Interviewer: The target is the molybdopterin synthase sulfur carrier subunit from Bacteroidota: MQIVTVNILFFGITKDLAGKQRMQMQLPAKSTVADFKKALYHAHPALISMNSMAVAVNSEYAFDDQLIEENDEIALIPPVSGG

The starting antibody Fv, numbered sequentially along each chain, is: VH: QVQLPESGPRLVKPSETLSLTCSVSGESISSNLNSWTWIRQHPGKGLEWIGNINHRGSRHYSPSLKTRLTISIDTSKNQFYLRLNSATAADTAVYYCARGLALFKVEDGEDGTIDVWGQGTTVTVSS VL: DIVMTQSPLSLPVTPGEPASISCRSSQSLLEGGIFNFLDWYLQKPGQSPQLLIYLESWQGSGVPDRFSGSGSGTYFTLKISRVEAEDVGVYYCMQRLHGLPTFGQGTKVEIK

Predicted starting complex, target first:
Amino acid sequence: MQIVTVNILFFGITKDLAGKQRMQMQLPAKSTVADFKKALYHAHPALISMNSMAVAVNSEYAFDDQLIEENDEIALIPPVSGG
Amino acid sequence: QVQLPESGPRLVKPSETLSLTCSVSGESISSNLNSWTWIRQHPGKGLEWIGNINHRGSRHYSPSLKTRLTISIDTSKNQFYLRLNSATAADTAVYYCARGLALFKVEDGEDGTIDVWGQGTTVTVSS
Amino acid sequence: DIVMTQSPLSLPVTPGEPASISCRSSQSLLEGGIFNFLDWYLQKPGQSPQLLIYLESWQGSGVPDRFSGSGSGTYFTLKISRVEAEDVGVYYCMQRLHGLPTFGQGTKVEIK
């Protein structure tokens, strides 16, 4: 089976909720950002309290259907309410 | 392509130590968050998970074998090992080494999906 | 201790027909409401086991589409939509959530 390993970056409140600044996750090759989000919330349920978070992959906002690649750096970004 | 040939003596006398080597080829034993696993199968029976080790030295052993079992790793040789002390006829089995992948987990190389299996080696414990 | 129970233990099949194997666990394998930590393996005659399905329904690499997994919690099913002669062998489920991994006792699939 082909896998990819990603690096997850936590800042501010997400660092406090996760208890770490960085961690790694292995995913099957061709996993999406949506798959990543599901796995992350499963591993750290406290992050669900941040509501619908967006993710940045290599410093750019990522769509849910975007594929995850080897050594991607994934940061959690709280949604900004416009209203 | 990852391959996991097992090697070691096929006949072991009772009370002696059963020792097997798994040689990992096609990737480094230190890469990824893998758990290097031993599984056995008694004649005519199902699969039995025995134990694992990762390259950082974390180990998990089946409770039924824990007092006799040692799993070790040598990253410089790209190999991991099974030692089962005080062998009895009940240890007669086919022994498989295997790769476990910690998929969708954020913890280091613990238990995982077994995606690559060795060909298996039969060990008979008999006088 | 978690107990994994497969049914049936022996399954005679006719090529071209569907087949279904069940696996029951004594404790839920659903973690966090998201993933079921239940994998399926096939051991063909004279061969090492091979991965078919992982995490309840994810298809292993190179595994034909006729194999599918379903279920949740304590009850899981492996289905073969159209059995082929090459599908004979012993099928095992394995849990990897509670304590150390545990295999079911196996389901022997053979052509009748």

Designer: All structures and changes in binding here are predictions, not measurements.

Interviewer: What does heavy D115T with light F37L/S61K do?

Designer: It ranks worse than the start, which remains the template. The substitutions lie in CDR-H3, CDR-L1 and CDR-L2, but neither antibody docks reliably, so contacts cannot explain the result.

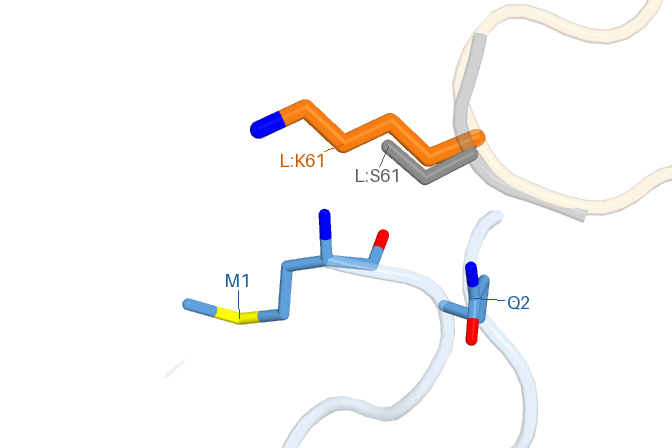
Light S61K near target M1 and Q2, with the old side chain overlaid in gray, the new one orange and the target blue. In every panel, a dashed line is a polar contact in that particular model; the discussion ignores those that don't recur across predictions.

Interviewer: And heavy R99I with light Y54D?

Designer: Predicted affinity decreases. CDR-H3 loses a positive charge and the light framework gains a negative one, with no dependable pose to interpret.

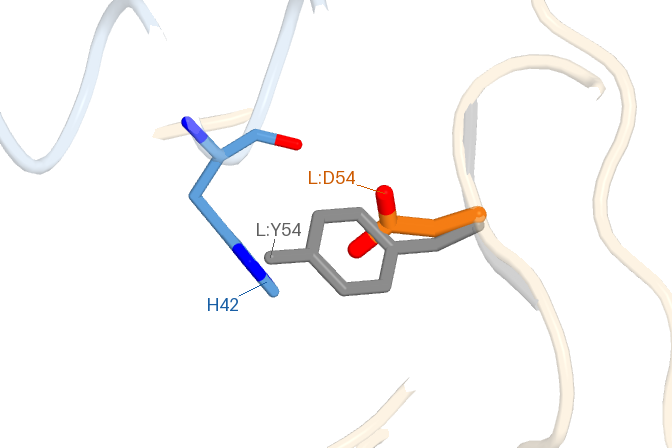
Light Y54D near target H42, with the old binder overlaid on the new pose.

Interviewer: What about light I34V/Y54H?

Designer: That pair is expected to hurt. It shortens a CDR-L1 side chain and changes the framework ring, and the antibody's placement stays uncertain.

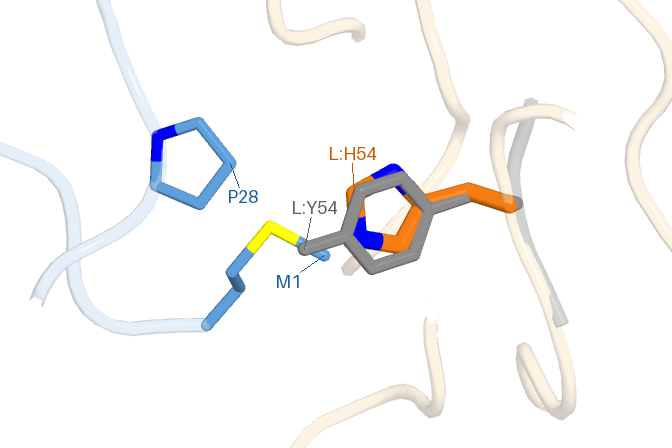
Light Y54H beside target M1 and P28.

Interviewer: How does heavy L33F/L103Y/K105Y fare?

Designer: It ranks worse. Adding these aromatics to CDR-H1 and CDR-H3 does not settle the antibody on a site.

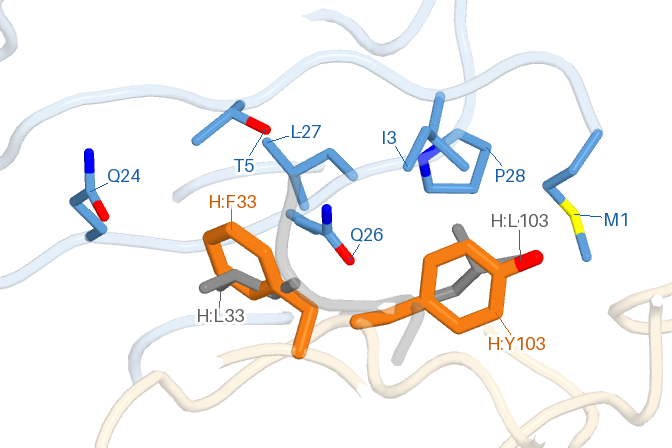
Heavy L33F/L103Y with target residues including I3, Q24, Q26 and P28.

Interviewer: What happens with light G33D/I34V?

Designer: It is predicted to boost binding and becomes the template. A credible pose emerges, with light V34 against K38 and H42 on the target helix, while light D33 makes no lasting contact. The same valine ranked worse alongside light Y54H, so neither CDR-L1 substitution earns the credit alone.

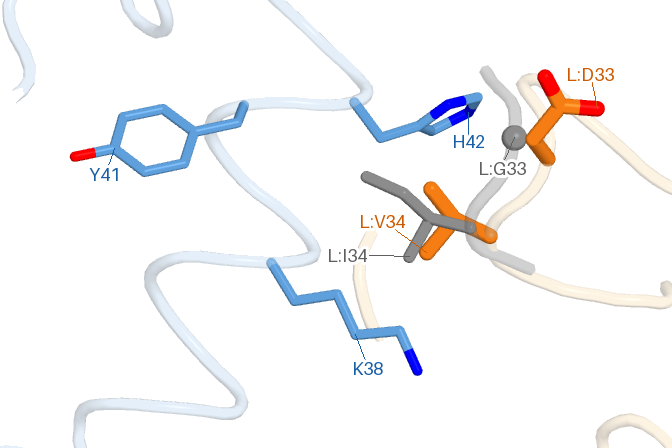
Light G33D/I34V near target K38, Y41 and H42.

Interviewer: And heavy N32Y/N34I on that template?

Designer: Predicted affinity decreases. In the template's CDR-H1, heavy N32 rests on target I3 and hydrogen-bonds to target T5, while heavy N34 grazes target Q26. The variant has no reliable pose, perhaps because these strand residues suit small polar partners better than bulky, greasier ones.

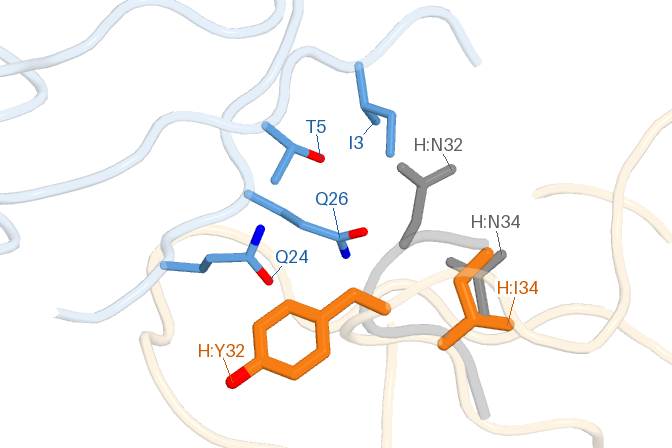
Heavy N32Y/N34I overlaid on the earlier pose, near target I3, T5, Q24 and Q26.

Interviewer: What about heavy L101Y with light S61D?

Designer: Together they are predicted to diminish binding. Heavy L101 lies against target M1 and I3 in the template, and light S61 brushes that methionine. Docking becomes uncertain in the variant. A larger ring or a new charge may fit this hydrophobic patch poorly.

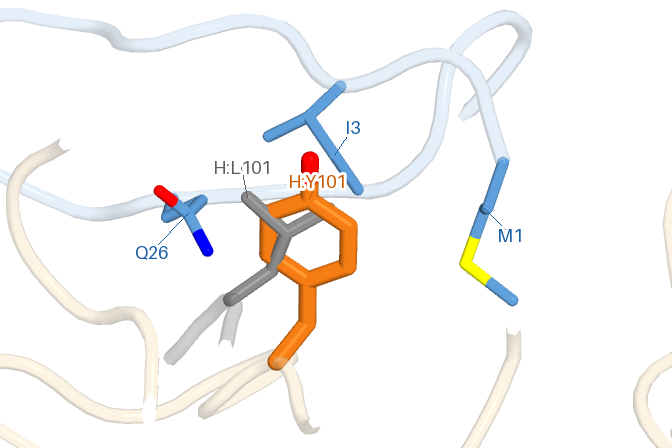
Heavy L101Y beside target M1, I3 and Q26.

Interviewer: How about heavy V106F with light Y54L?

Designer: Predicted affinity increases, and both carry forward. Heavy V106 in CDR-H3 touches target M23, M25 and A43. Phenylalanine keeps those and reaches target F10, F36, A39 and L40, which suggests it better fills a hydrophobic pocket between the strands and helix.

Light L54 retains the tyrosine's contact with target M1 but loses target P28. Meanwhile, heavy L103 shifts from target M1 to Q26, and heavy D115 loses its hydrogen bond to the target M1 backbone. Pocket filling is a plausible cause, though the substitutions are not separated.

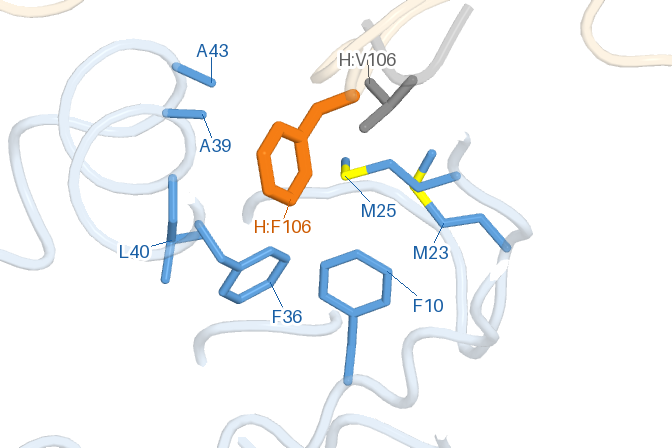
Heavy V106F among target F10, M23, M25, F36, A39, L40 and A43.

Interviewer: What does heavy L103D do alone?

Designer: It ranks far worse. The leucine lies across target Q26, L27 and P28, and with aspartate the antibody no longer docks convincingly. The likely cost is losing nonpolar packing while placing a charge where water has limited access.

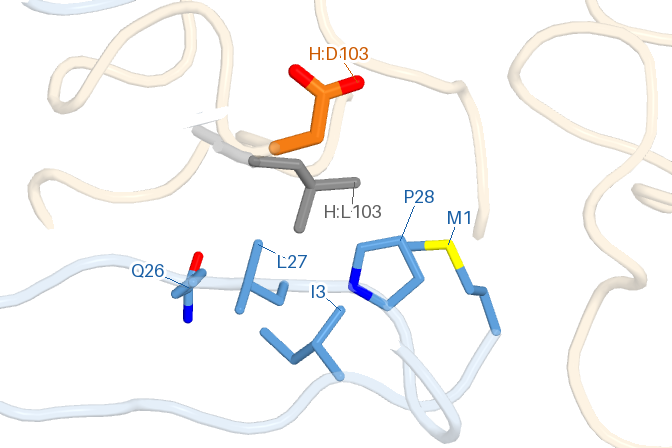
Heavy L103D near target M1, I3, Q26, L27 and P28.

Interviewer: And heavy E107N with light E31Q/S61M?

Designer: Predicted affinity decreases sharply. In the template, light E31 hydrogen-bonds to target H42, light S61 sits against target M1, and heavy E107 has no consistent partner. The variant lacks a trustworthy pose. Removing two negative charges or crowding the target's first residue could be responsible.

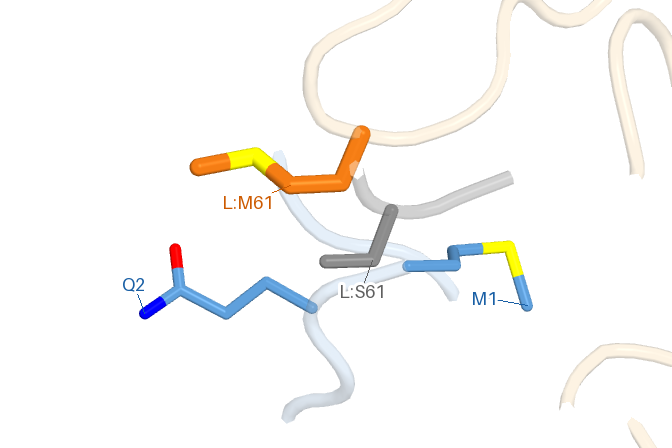
Light S61M beside target M1 and Q2.

Interviewer: What comes of heavy L33D with light F37L?

Designer: This variant ranks better and becomes the template. Heavy L33 contacts target Q24, M25 and Q26, whereas the aspartate has no stable partner. Neither residue at light 37 engages the target steadily. Heavy D115 regains its hydrogen bond to the target M1 backbone, but the contacts at the substituted positions do not explain the gain.

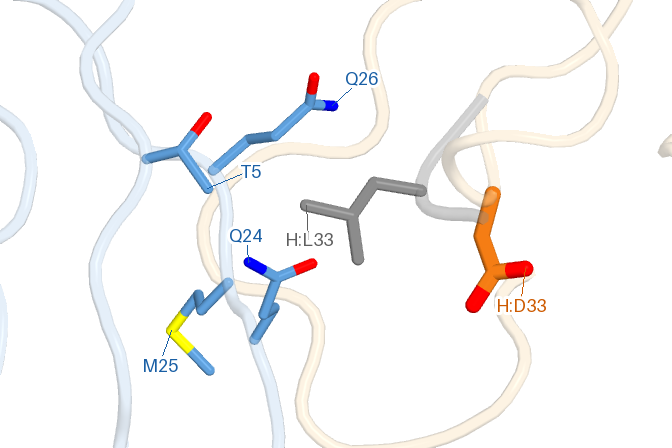
Heavy L33D near target T5, Q24, M25 and Q26.

Interviewer: What about light G32F/V34Y/W58R?

Designer: The trio is expected to help and is kept. Light G32 only skims target H42, while phenylalanine covers target K38, A39 and H42. Light Y34 keeps the valine's contact with target K38 and trades target H42 for a hydrogen bond to target D35. In CDR-L2, light W58 rests on target P28, S31 and D35; arginine instead hydrogen-bonds to that serine and forms a salt bridge with the aspartate.

Elsewhere, heavy F106 reaches target I8 and light F35 meets target D35, while heavy D115 releases target M1 and light E31 loses its hydrogen bond to target H42. Better polar pairing around target D35 may outweigh those losses.

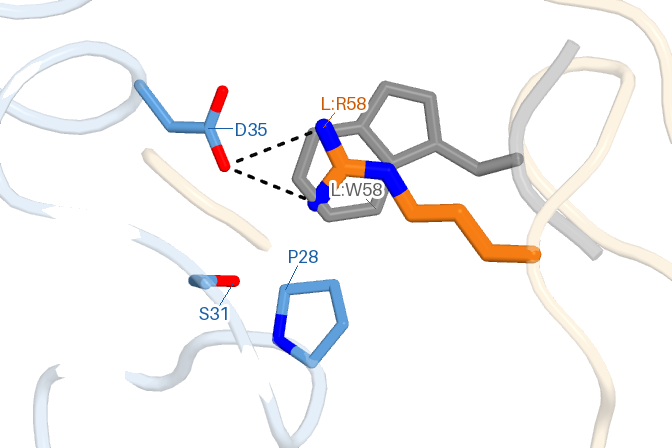
Light W58R with target P28, S31 and D35.

Interviewer: How does heavy F104Q/F106Y fare?

Designer: It is predicted to diminish binding greatly. Heavy F104 pairs its backbone with that of target Q26 and nestles among target L27, P28, S31, D35, F36 and A39. Heavy F106 occupies the adjoining pocket. The variant has no dependable placement, probably because an amide and a hydroxyl are costly to bury in largely nonpolar surroundings, though either could dominate.

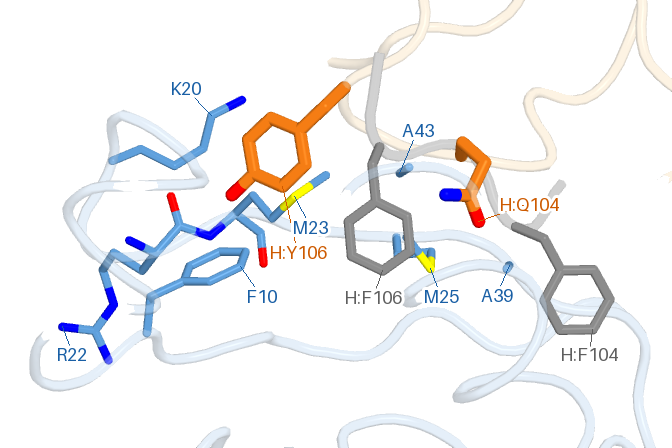
Heavy F104Q/F106Y overlaid on the earlier pose, with target residues including F10, M23, M25 and A39.

Interviewer: And heavy S31V with light Y34Q?

Designer: It ranks worse. Light Q34 still hydrogen-bonds to target D35 but lacks the tyrosine's packing against target D35 and K38. Light F32 also loses target K38, although light R58 gains target P28. Heavy V31 merely grazes target Q24, where serine had no steady contact. A hydrogen bond may not make up for the lost packing, but the heavy substitution could contribute too.

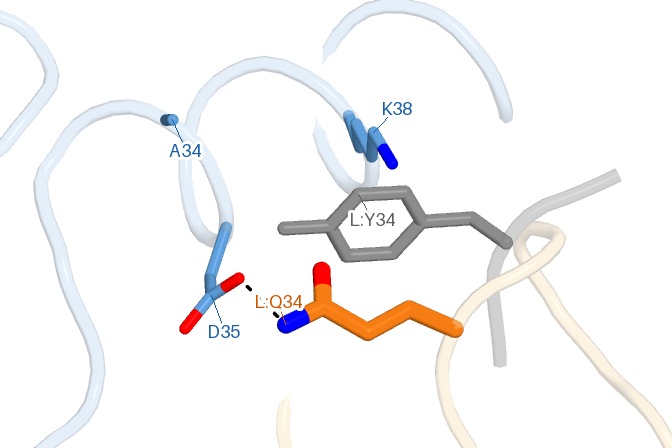
Light Y34Q near target A34, D35 and K38.

Interviewer: What does light R58K do?

Designer: It is expected to hurt. Lysine leans on target P28 but makes neither arginine's hydrogen bond to target S31 nor its salt bridge with target D35. Positive charge alone seems insufficient, presumably because arginine's longer, forked side chain can reach both partners.

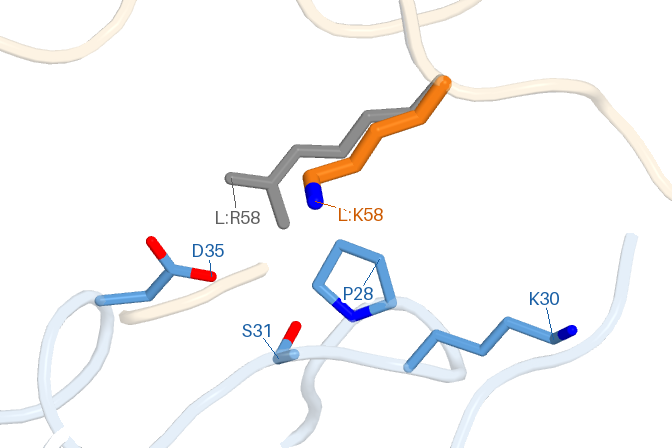
Light R58K beside target P28, K30, S31 and D35.

Interviewer: And light F32D?

Designer: Predicted affinity increases, so the substitution stays. The phenylalanine's packing on target K38, A39 and H42 gives way to a faint touch on the histidine. Light Y34 leaves target D35, hydrogen bond included, for target A39 and H42, and light R58 adds target P28. The smaller residue may free room for the tyrosine. Its charge may also suit nearby target K38, though no salt bridge appears.

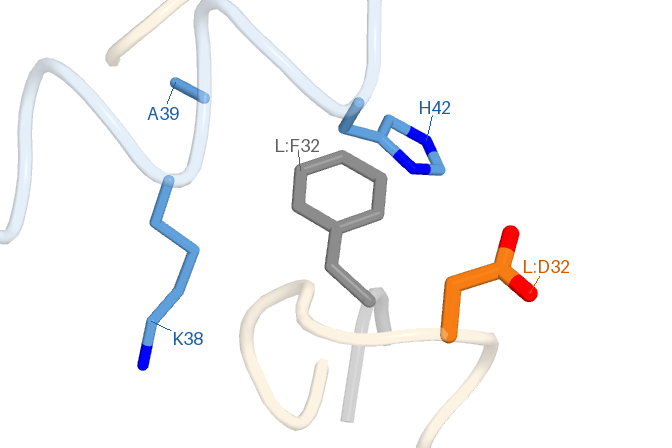
Light F32D near target K38, A39 and H42.

Interviewer: Which design ranks best overall?

Designer: That one, carrying heavy L33D/V106F and light G32D/G33D/I34Y/F37L/Y54L/W58R. It ranks far better than the start and has a confidently predicted interface: VH: QVQLPESGPRLVKPSETLSLTCSVSGESISSNDNSWTWIRQHPGKGLEWIGNINHRGSRHYSPSLKTRLTISIDTSKNQFYLRLNSATAADTAVYYCARGLALFKFEDGEDGTIDVWGQGTTVTVSS VL: DIVMTQSPLSLPVTPGEPASISCRSSQSLLEDDYFNLLDWYLQKPGQSPQLLILLESRQGSGVPDRFSGSGSGTYFTLKISRVEAEDVGVYYCMQRLHGLPTFGQGTKVEIK

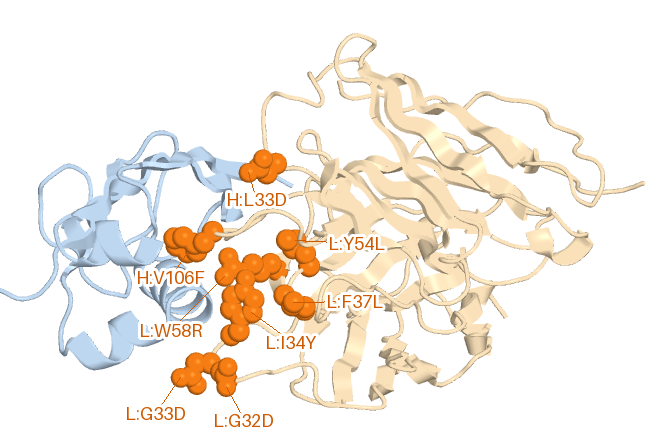
The whole final complex, with the target pale blue, the binder pale orange and side chains that differ from the start as orange spheres.

Interviewer: What does this target want from a binder?

Designer: The predictions favor a hydrophobic CDR-H3: heavy L101 and L103 over target I3, the latter also spanning target Q26 to P28, and phenylalanines at heavy 104 and 106 between the strands and helix. Heavy N34 and the backbones of heavy A102 and F104 hydrogen-bond to target Q26.

On the light chain, they favor arginine at 58 for target S31 and D35, aromatics at 34 and 35 along the helix, and aspartate over phenylalanine at 32. Light L54 and S61 meet target M1.

They argue against aspartate at heavy 103 and lysine at light 58. More polar residues at heavy 104 and 106, and larger or charged ones at light 61, also look best avoided, though that evidence comes only from combined substitutions.